A helical surface that mixes long charged side chains with small nonpolar ones poses a double problem: a binder has to cover the nonpolar patches without stripping water from charges it cannot compensate. This site on a DUF222 domain-containing protein from Coriobacteriales was such a surface, with arginines and acidic residues set around alanines and threonines.

Target sequence: MSSEKKAPEAAATTTEAKCEGLVGTSSPMIDERAARRMREARAWTATNADAWAWSLSRGRACAAEGRKFGMQELSEYIRRHDFTDAHGRRTTIDNSIVPALARLLVAEAPECRPYIEMRTKAYDDLRPDVAGV

The starting design was an 81-residue minibinder that met the site with two helices.

Starting sequence: MSEKEKLSKILKSLIASFDELIQLNWGFSDARFKLAKLVKESGSKELEEILEELTKFVKSFAKTIVALFKIINKIEEIRDA

The predicted pose of the binder on its target:
């Protein structure tokens, strides 16, 4: 019982903290791709303001209760709910910007950092460090 | 200064403005989200009419942000071509 509580924050928070290397000045192409993903995610929050506001509220509620909050679960909730974008269409989320959205969520609500889970076991086979070549 | 460097300075200014607009939009959207909750809880027709006005404002503001986003992307493509 007690031993399984010991590791959850290490995996989630380490990903955000270690991403500083993804914006390293010695790799302009990787820096530019990360910056474009962040900018695309910011544009998404403007276009999908209702879904984003809900996401922030959900993340803050989970953090206040000490509960984990998965970014994949967030994406699935948004897709299932009838959020609409600024053009009146159903809100969608491209999986390619989900890591950037997690960074934006933490930037706006730092208390969420220990509770954000980025991916499932299956997604681990597509590790960001391999895709970031 | 090269054209690439001049474009980078223009991009820096536009991106900084874009980031500020995003922060404002998060504030507007948060206010709208809370107002929508209050309308649902109260059933107030007066607040519902205000919510409709705020909704139109937020949608218009989002379209402005997206237009700037597209401009930034086009300039970036030219710089990096």
């Amino acid at each position: 019982m007690s031993s399984e509580k010991k590791a959850p924050e290490a995996a989630a928070t380490t990903t955000e903290a270690k991403c500083e290397g993804l914006v390293g000045t010695s790799s302009p192409m990787i820096d530019e791709r990360a910056a474009r993903r962040m900018r695309e995610a910011r544009a998404w929050t403007a276009t999908n303001a209702d879904a984003w506001a809900w996401s922030l509220s959900r993340g803050r509620a989970c953090a206040a209760e000490g509960r984990k909050f998965g970014m994949q679960e967030l994406s699935e909730y948004i897709r299932r709910h009838d959020f609409t974008d600024a053009h009146g269409r159903r809100t969608t989320i491209d999986n390619s910007i989900v890591p950037a959205l997690a960074r934006l969520l933490v930037a706006e609500a730092p208390e969420c950092r220990p509770y954000i889970e980025m991916r499932t076991k299956a997604y681990d086979d597509l590790r960001p460090d391999v895709a970031g070549v | 200064m090269s054209e690439k460097e001049k474009l980078s300075k223009i991009l820096k200014s536009l991106i900084a403005s874009f980031d500020e607009l995003i922060q404002l939009n998060w504030g507007f959207s948060d206010a709208r989200f809370k107002l929508a909750k209050l309308v649902k809880e109260s059933g107030s027709k007066e607040l519902e009419e205000i919510l409709e006005e705020l909704t139109k404002f937020v949608k218009s503001f989002a379209k402005t942000i997206v237009a700037l986003f597209k401009i930034i992307n086009k300039i970036e493509e030219i710089r990096d071509a």

All structures and binding outcomes here were predicted by computation, and none was measured. Each variant was built on and compared with the best design up to that point, called the parent.

## Variant 1: D19N

Asp19, on binder helix 1, formed a salt bridge with target Arg42. After D19N, the binder showed a gain in predicted affinity over the parent, and the swap was kept. Asn19 only grazed Arg42, and the bridge from binder Arg79 to target Glu32 also disappeared. These contacts did not explain the gain, but they showed that a salt bridge need not be an asset.

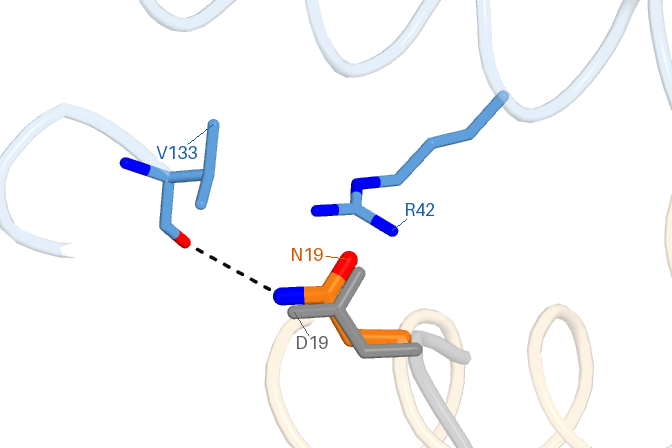
D19N near target Arg42 and Val133, with the old side chain gray, the new one orange and target residues blue. In every panel, a dashed line is a polar contact in that particular model; the description keeps to bonds found in a majority of the models.

## Variant 2: N19V/I72W

Binder Asn19 lay just within reach of target Arg42, while Ile72 on helix 2 rested against target Arg39. By the model's reckoning, N19V/I72W was a far weaker binder than the parent, and it was dropped. No reliable placement on the target emerged. Tryptophan may have crowded Arg39, or valine may have weakened the helix, but the two effects could not be separated.

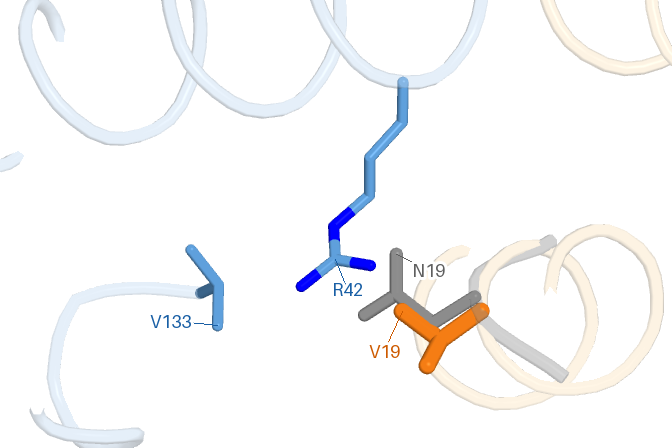
N19V near target Arg42 and Val133, with the variant laid onto the earlier design's pose.

## Variant 3: V66E/F69Y

On binder helix 2, Val66 brushed target Thr47, and Phe69 lay across target Arg39, Glu40 and Ala43. The V66E/F69Y form was predicted to perform better than the parent and replaced it. Glu66 pressed against Thr47 and reached target His87, forming a hydrogen bond with that loop residue, while Tyr69 kept the old ring's three partners. The added reach may have helped, although neither swap was tested alone.

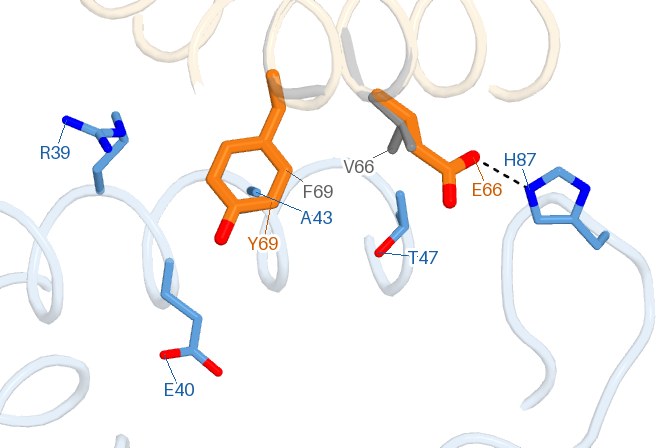
V66E/F69Y with target Arg39, Glu40, Ala43, Thr47 and His87, the old binder laid onto the new pose.

## Variant 4: E66M

Binder Glu66 contacted target Thr47 and hydrogen-bonded to His87. E66M appeared inconsequential for predicted binding, so glutamate stayed. Met66 settled against target Ala43 and Thr47. Elsewhere, binder Gln23 gained a hydrogen bond to target Glu108, while binder Asn25 and Lys63 left target Ala46 and His87, respectively. Nonpolar contact may have made up for the lost bond to histidine.

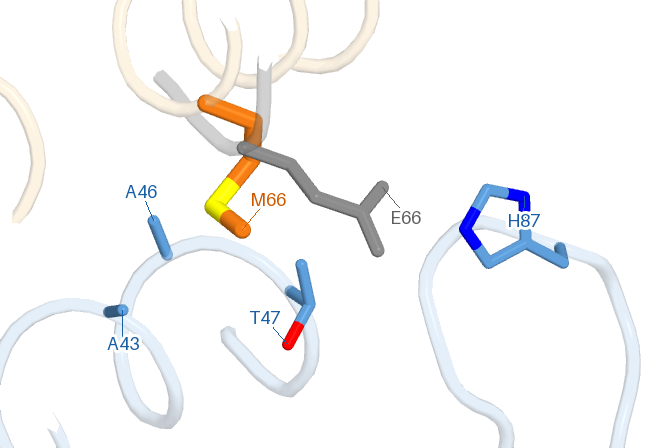
E66M with target Ala43, Ala46, Thr47 and His87.

## Variant 5: I22E

Ile22, on binder helix 1, leaned on target Arg42. After I22E, the binder showed a large loss in computed affinity, and the swap was rejected. Glu22 still met Arg42 and added a hydrogen bond to target Thr45, but formed no salt bridge. Removing water from a carboxylate is costly, and that hydrogen bond probably did not repay the cost.

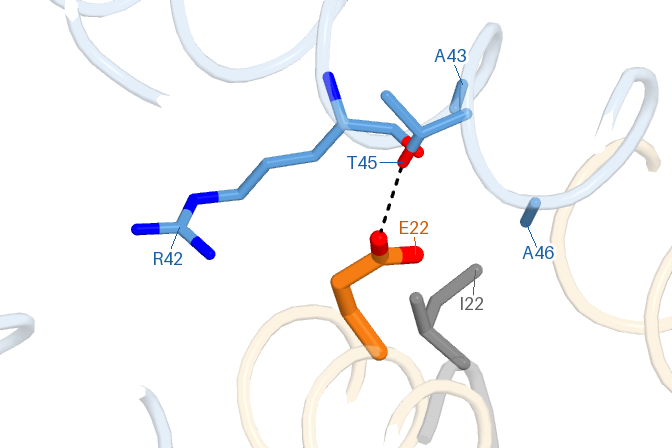
I22E with target Arg42, Ala43, Thr45 and Ala46.

## Variant 6: F18Q

Phe18, on binder helix 1, covered target Arg39, Arg42 and Ala43. The model rated F18Q a much weaker binder than the parent, so phenylalanine remained. Gln18 found no lasting partner. Binder Ile15 picked up Arg39, but binder Asn25, Phe33 and Ile72 all lost contacts. The broad ring probably suited the surface formed by alanine and the arginines' hydrocarbon stems better than a flexible amide did.

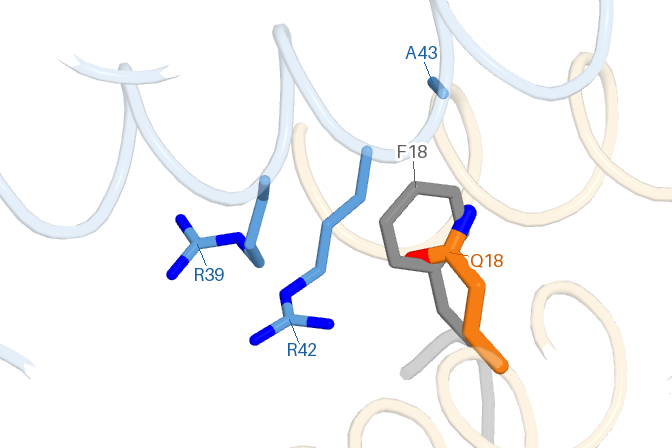
F18Q with target Arg39, Arg42 and Ala43.

## Variant 7: E66P

Glu66 linked binder helix 2 to target Thr47 and His87. The E66P form performed far worse than the parent in the prediction and was discarded. The model could not place it with confidence. Proline lacks the backbone hydrogen that a helix needs for its internal bonds, and since methionine had been tolerated here, a distorted helix was a likelier cause than the missing charge.

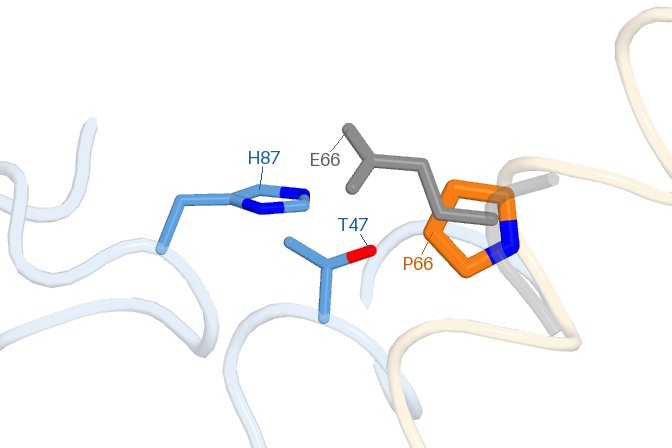
E66P with target Thr47 and His87.

## Variant 8: Q23R

Gln23, on binder helix 1, made only glancing contact with target Glu108. Q23R appeared to leave predicted binding about where it was and was not adopted. Arg23 held no persistent contact, and binder Glu66 slipped off target Thr47. Despite the opposite charge nearby, the arginine probably remained in water.

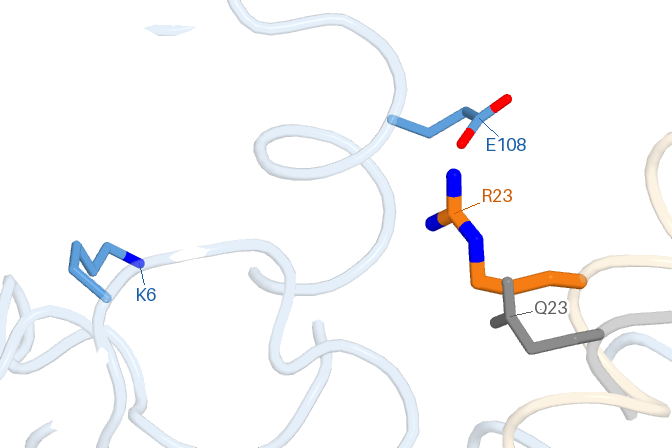
Q23R with target Lys6 and Glu108.

## Variant 9: N73Y

Asn73, on binder helix 2, hydrogen-bonded to target Arg39. After N73Y, modelled affinity was level with that of the parent, which stayed. Tyr73 had no stable partner. Binder Ile15 gained contact with Arg39, while binder Trp26 and Phe33 lost their packing against target Thr45 and Ala53, respectively. The asparagine's hydrogen bond seemed dispensable, perhaps because water could replace it.

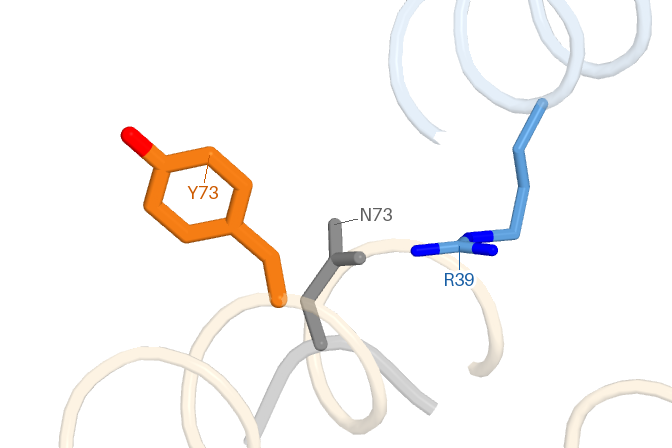
N73Y with target Arg39.

## Variant 10: W26V

Trp26, on binder helix 1, nestled among target Thr45, Trp52, Leu104 and Glu108 and hydrogen-bonded to Thr45. By the model's reckoning, W26V was about as good a binder as the parent, though it did not displace it. Val26 scarcely reached Glu108, and binder Asn25, Asn73 and Glu76 lost contacts too. The contacts did not explain why so much could be shed, a warning against judging a residue by its many neighbors.

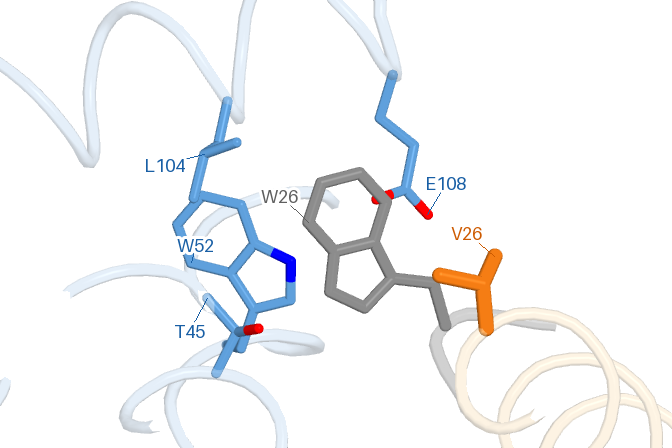
W26V with target Thr45, Trp52, Leu104 and Glu108.

## Variant 11: K63V

Lys63, on binder helix 2, lay against target loop residues Ala86 and His87. The K63V form was predicted to perform on a par with the parent, and lysine stayed. Val63 retained only His87, suggesting that neither the length nor the charge of lysine was essential.

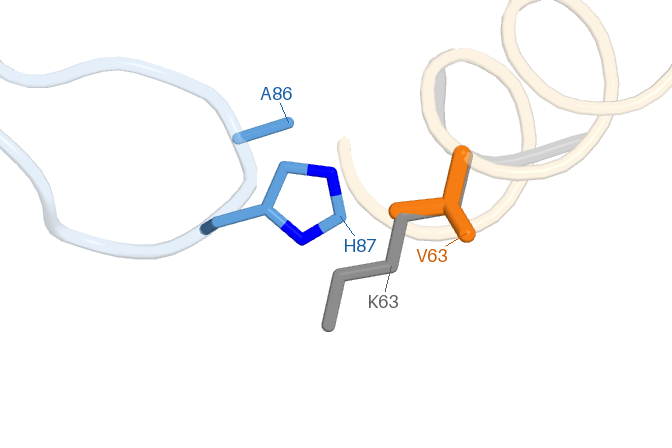
K63V with target Ala86 and His87.

## Variant 12: R32N/E76M

Arg32 on binder helix 1 formed a salt bridge with target Asp50, and Glu76 on helix 2 bridged to target Arg36 and Arg39. R32N/E76M appeared severely detrimental to predicted binding and was dropped. No dependable bound arrangement was found. Removing complementary charges at both ends of the site may have left the helices poorly anchored, although either swap alone could have been responsible.

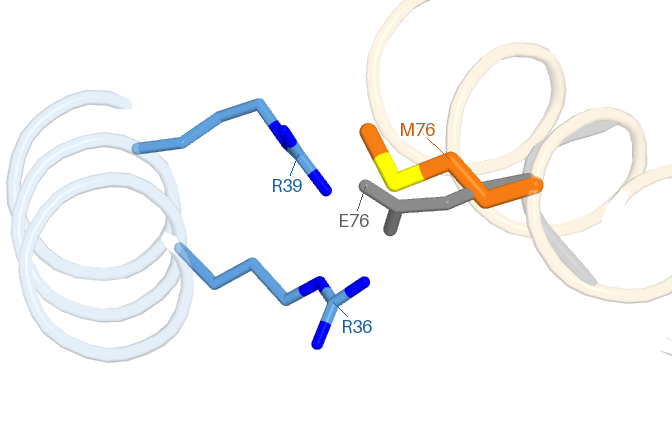
E76M near target Arg36 and Arg39, with the variant laid onto the earlier design's pose.

## Variant 13: I22W/Q23K

On binder helix 1, Ile22 rested on target Arg42 and Gln23 skimmed target Glu108. After I22W/Q23K, the binder showed parity in predicted affinity with the parent, and neither swap was kept. Trp22 contacted target Arg42 and Leu104 and hydrogen-bonded to Thr45 and the Arg42 backbone, while Lys23 had no regular partner.

Among other shifts, binder Trp26 gave up target Thr45 and Leu104 and met Leu56. The new tryptophan may thus have taken over its neighbor's contacts with little net benefit. Unlike glutamate, it also kept position 22 largely nonpolar.

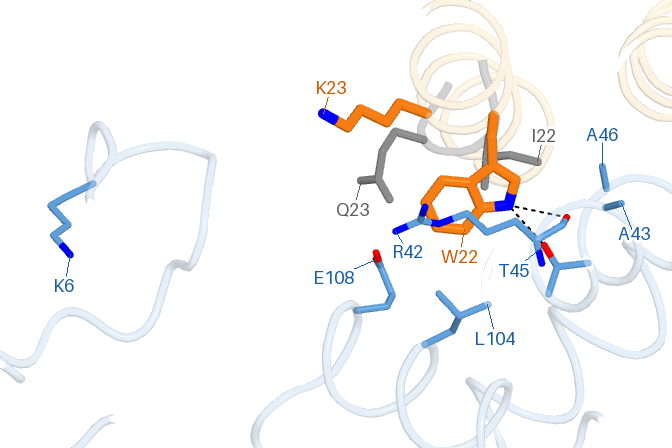
I22W/Q23K with target Lys6, Arg42, Ala43, Thr45, Ala46, Leu104 and Glu108.

## Variant 14: A62G

Ala62, on binder helix 2, lightly touched target Ala46, Thr47 and Ala86. The model rated A62G a stronger binder than the parent, and it became the new parent. Gly62 kept faint contact with Ala46 and Thr47, while binder Asn25 lost Ala46. The contacts offered no clear explanation. Glycine usually destabilizes helices, but removing a methyl group may have let this one settle more comfortably.

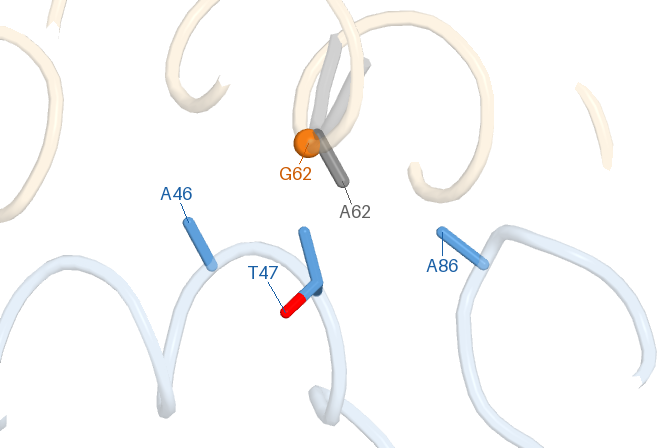
A62G with target Ala46, Thr47 and Ala86.

## Variant 15: Q23K

In the new parent, binder Gln23 hydrogen-bonded to target Glu108. The Q23K form performed about as well as the parent in the prediction, and glutamine was retained. Lys23 made no sustained contact. As with arginine earlier, a positive charge brought no evident benefit, probably because this position was well exposed to water.

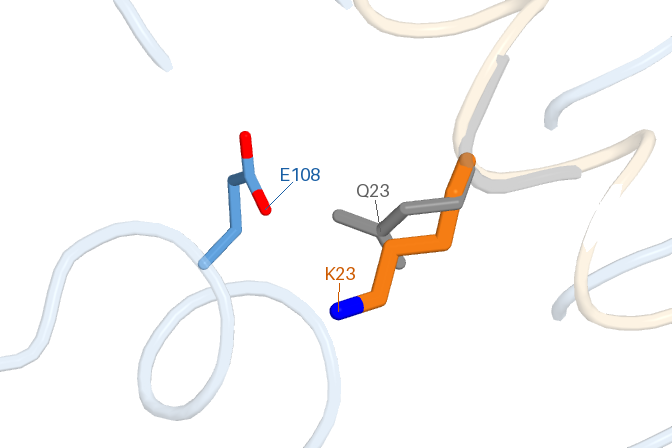
Q23K with target Glu108.

## Variant 16: K59E

Lys59, on binder helix 2, touched target Ala86. K59E appeared neutral for computed binding and was not carried forward. Glu59 met the same alanine, so the contact likely relied on the hydrocarbon stem common to both side chains, whatever the charge at the tip.

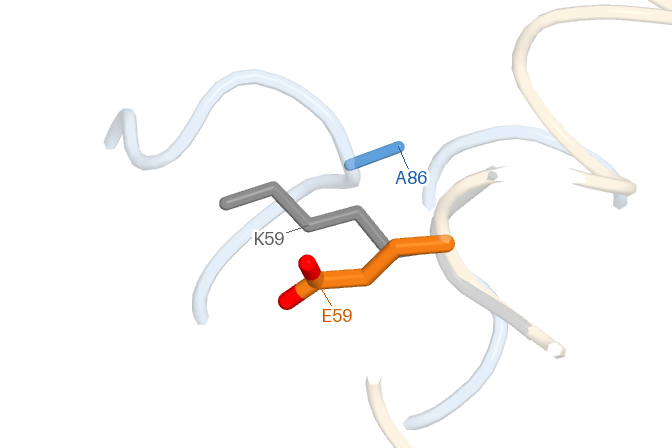
K59E with target Ala86, the old binder laid onto the new pose.

## Variant 17: I72E

Ile72, on binder helix 2, sat against target Arg39. After I72E, expected affinity was comparable to the parent's, and isoleucine stayed. Glu72 formed a salt bridge with Arg39, apparently an even exchange for nonpolar contact. The same swap at binder position 22 had produced no such bridge, which may explain their different fates.

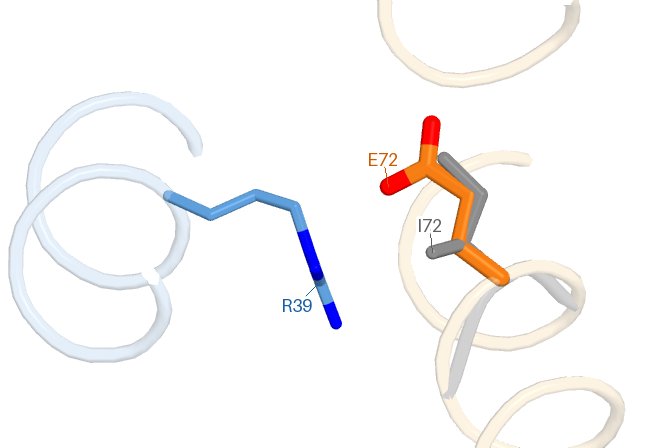
I72E with target Arg39.

## What the target favored

The best design was variant 14, which carried D19N/A62G/V66E/F69Y. It was predicted to bind far better than the starting design, with a confidently modelled interface.

Final sequence: MSEKEKLSKILKSLIASFNELIQLNWGFSDARFKLAKLVKESGSKELEEILEELTKFVKSFGKTIEALYKIINKIEEIRDA

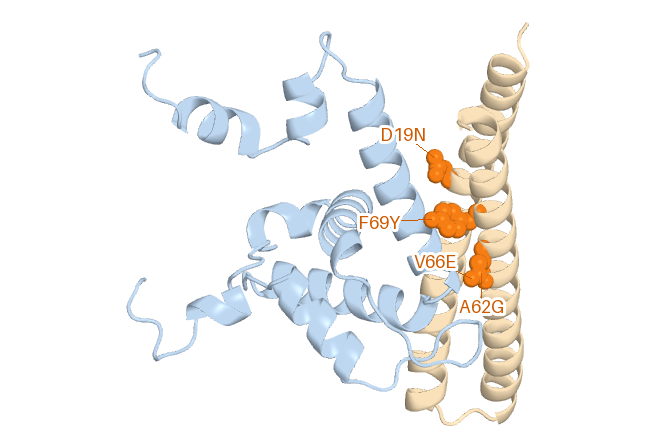
The whole final complex, with the target pale blue, the binder pale orange and side chains that differ from the start as orange spheres.

The predictions favored a largely nonpolar center over target Arg39, Arg42 and Ala43. The clearest evidence was for an aromatic ring at binder position 18 and a hydrophobic side chain at 22, where the polar replacements tried were very costly. Binder Tyr69 and the untested Ile15 and Ile65 extended this cover. Complementary charges flanked it, with binder Arg32 facing target Asp50 and binder Glu76 and Asp80 facing target Arg36. The predictions argued against removing Arg32 and Glu76 together.

Elsewhere on the binder, they favored neutral asparagine over aspartate at 19 and glycine over alanine at 62. Position 66 accepted a long side chain, glutamate or methionine, and 72 accepted either isoleucine or a glutamate paired with target Arg39. Positions 23, 26, 59, 63 and 73 tolerated the swaps tried, and added positive charge near target Glu108 earned nothing. The changes to avoid, by these predictions, were a proline within helix 2, loss of the ring at 18 and an unpaired carboxylate at 22.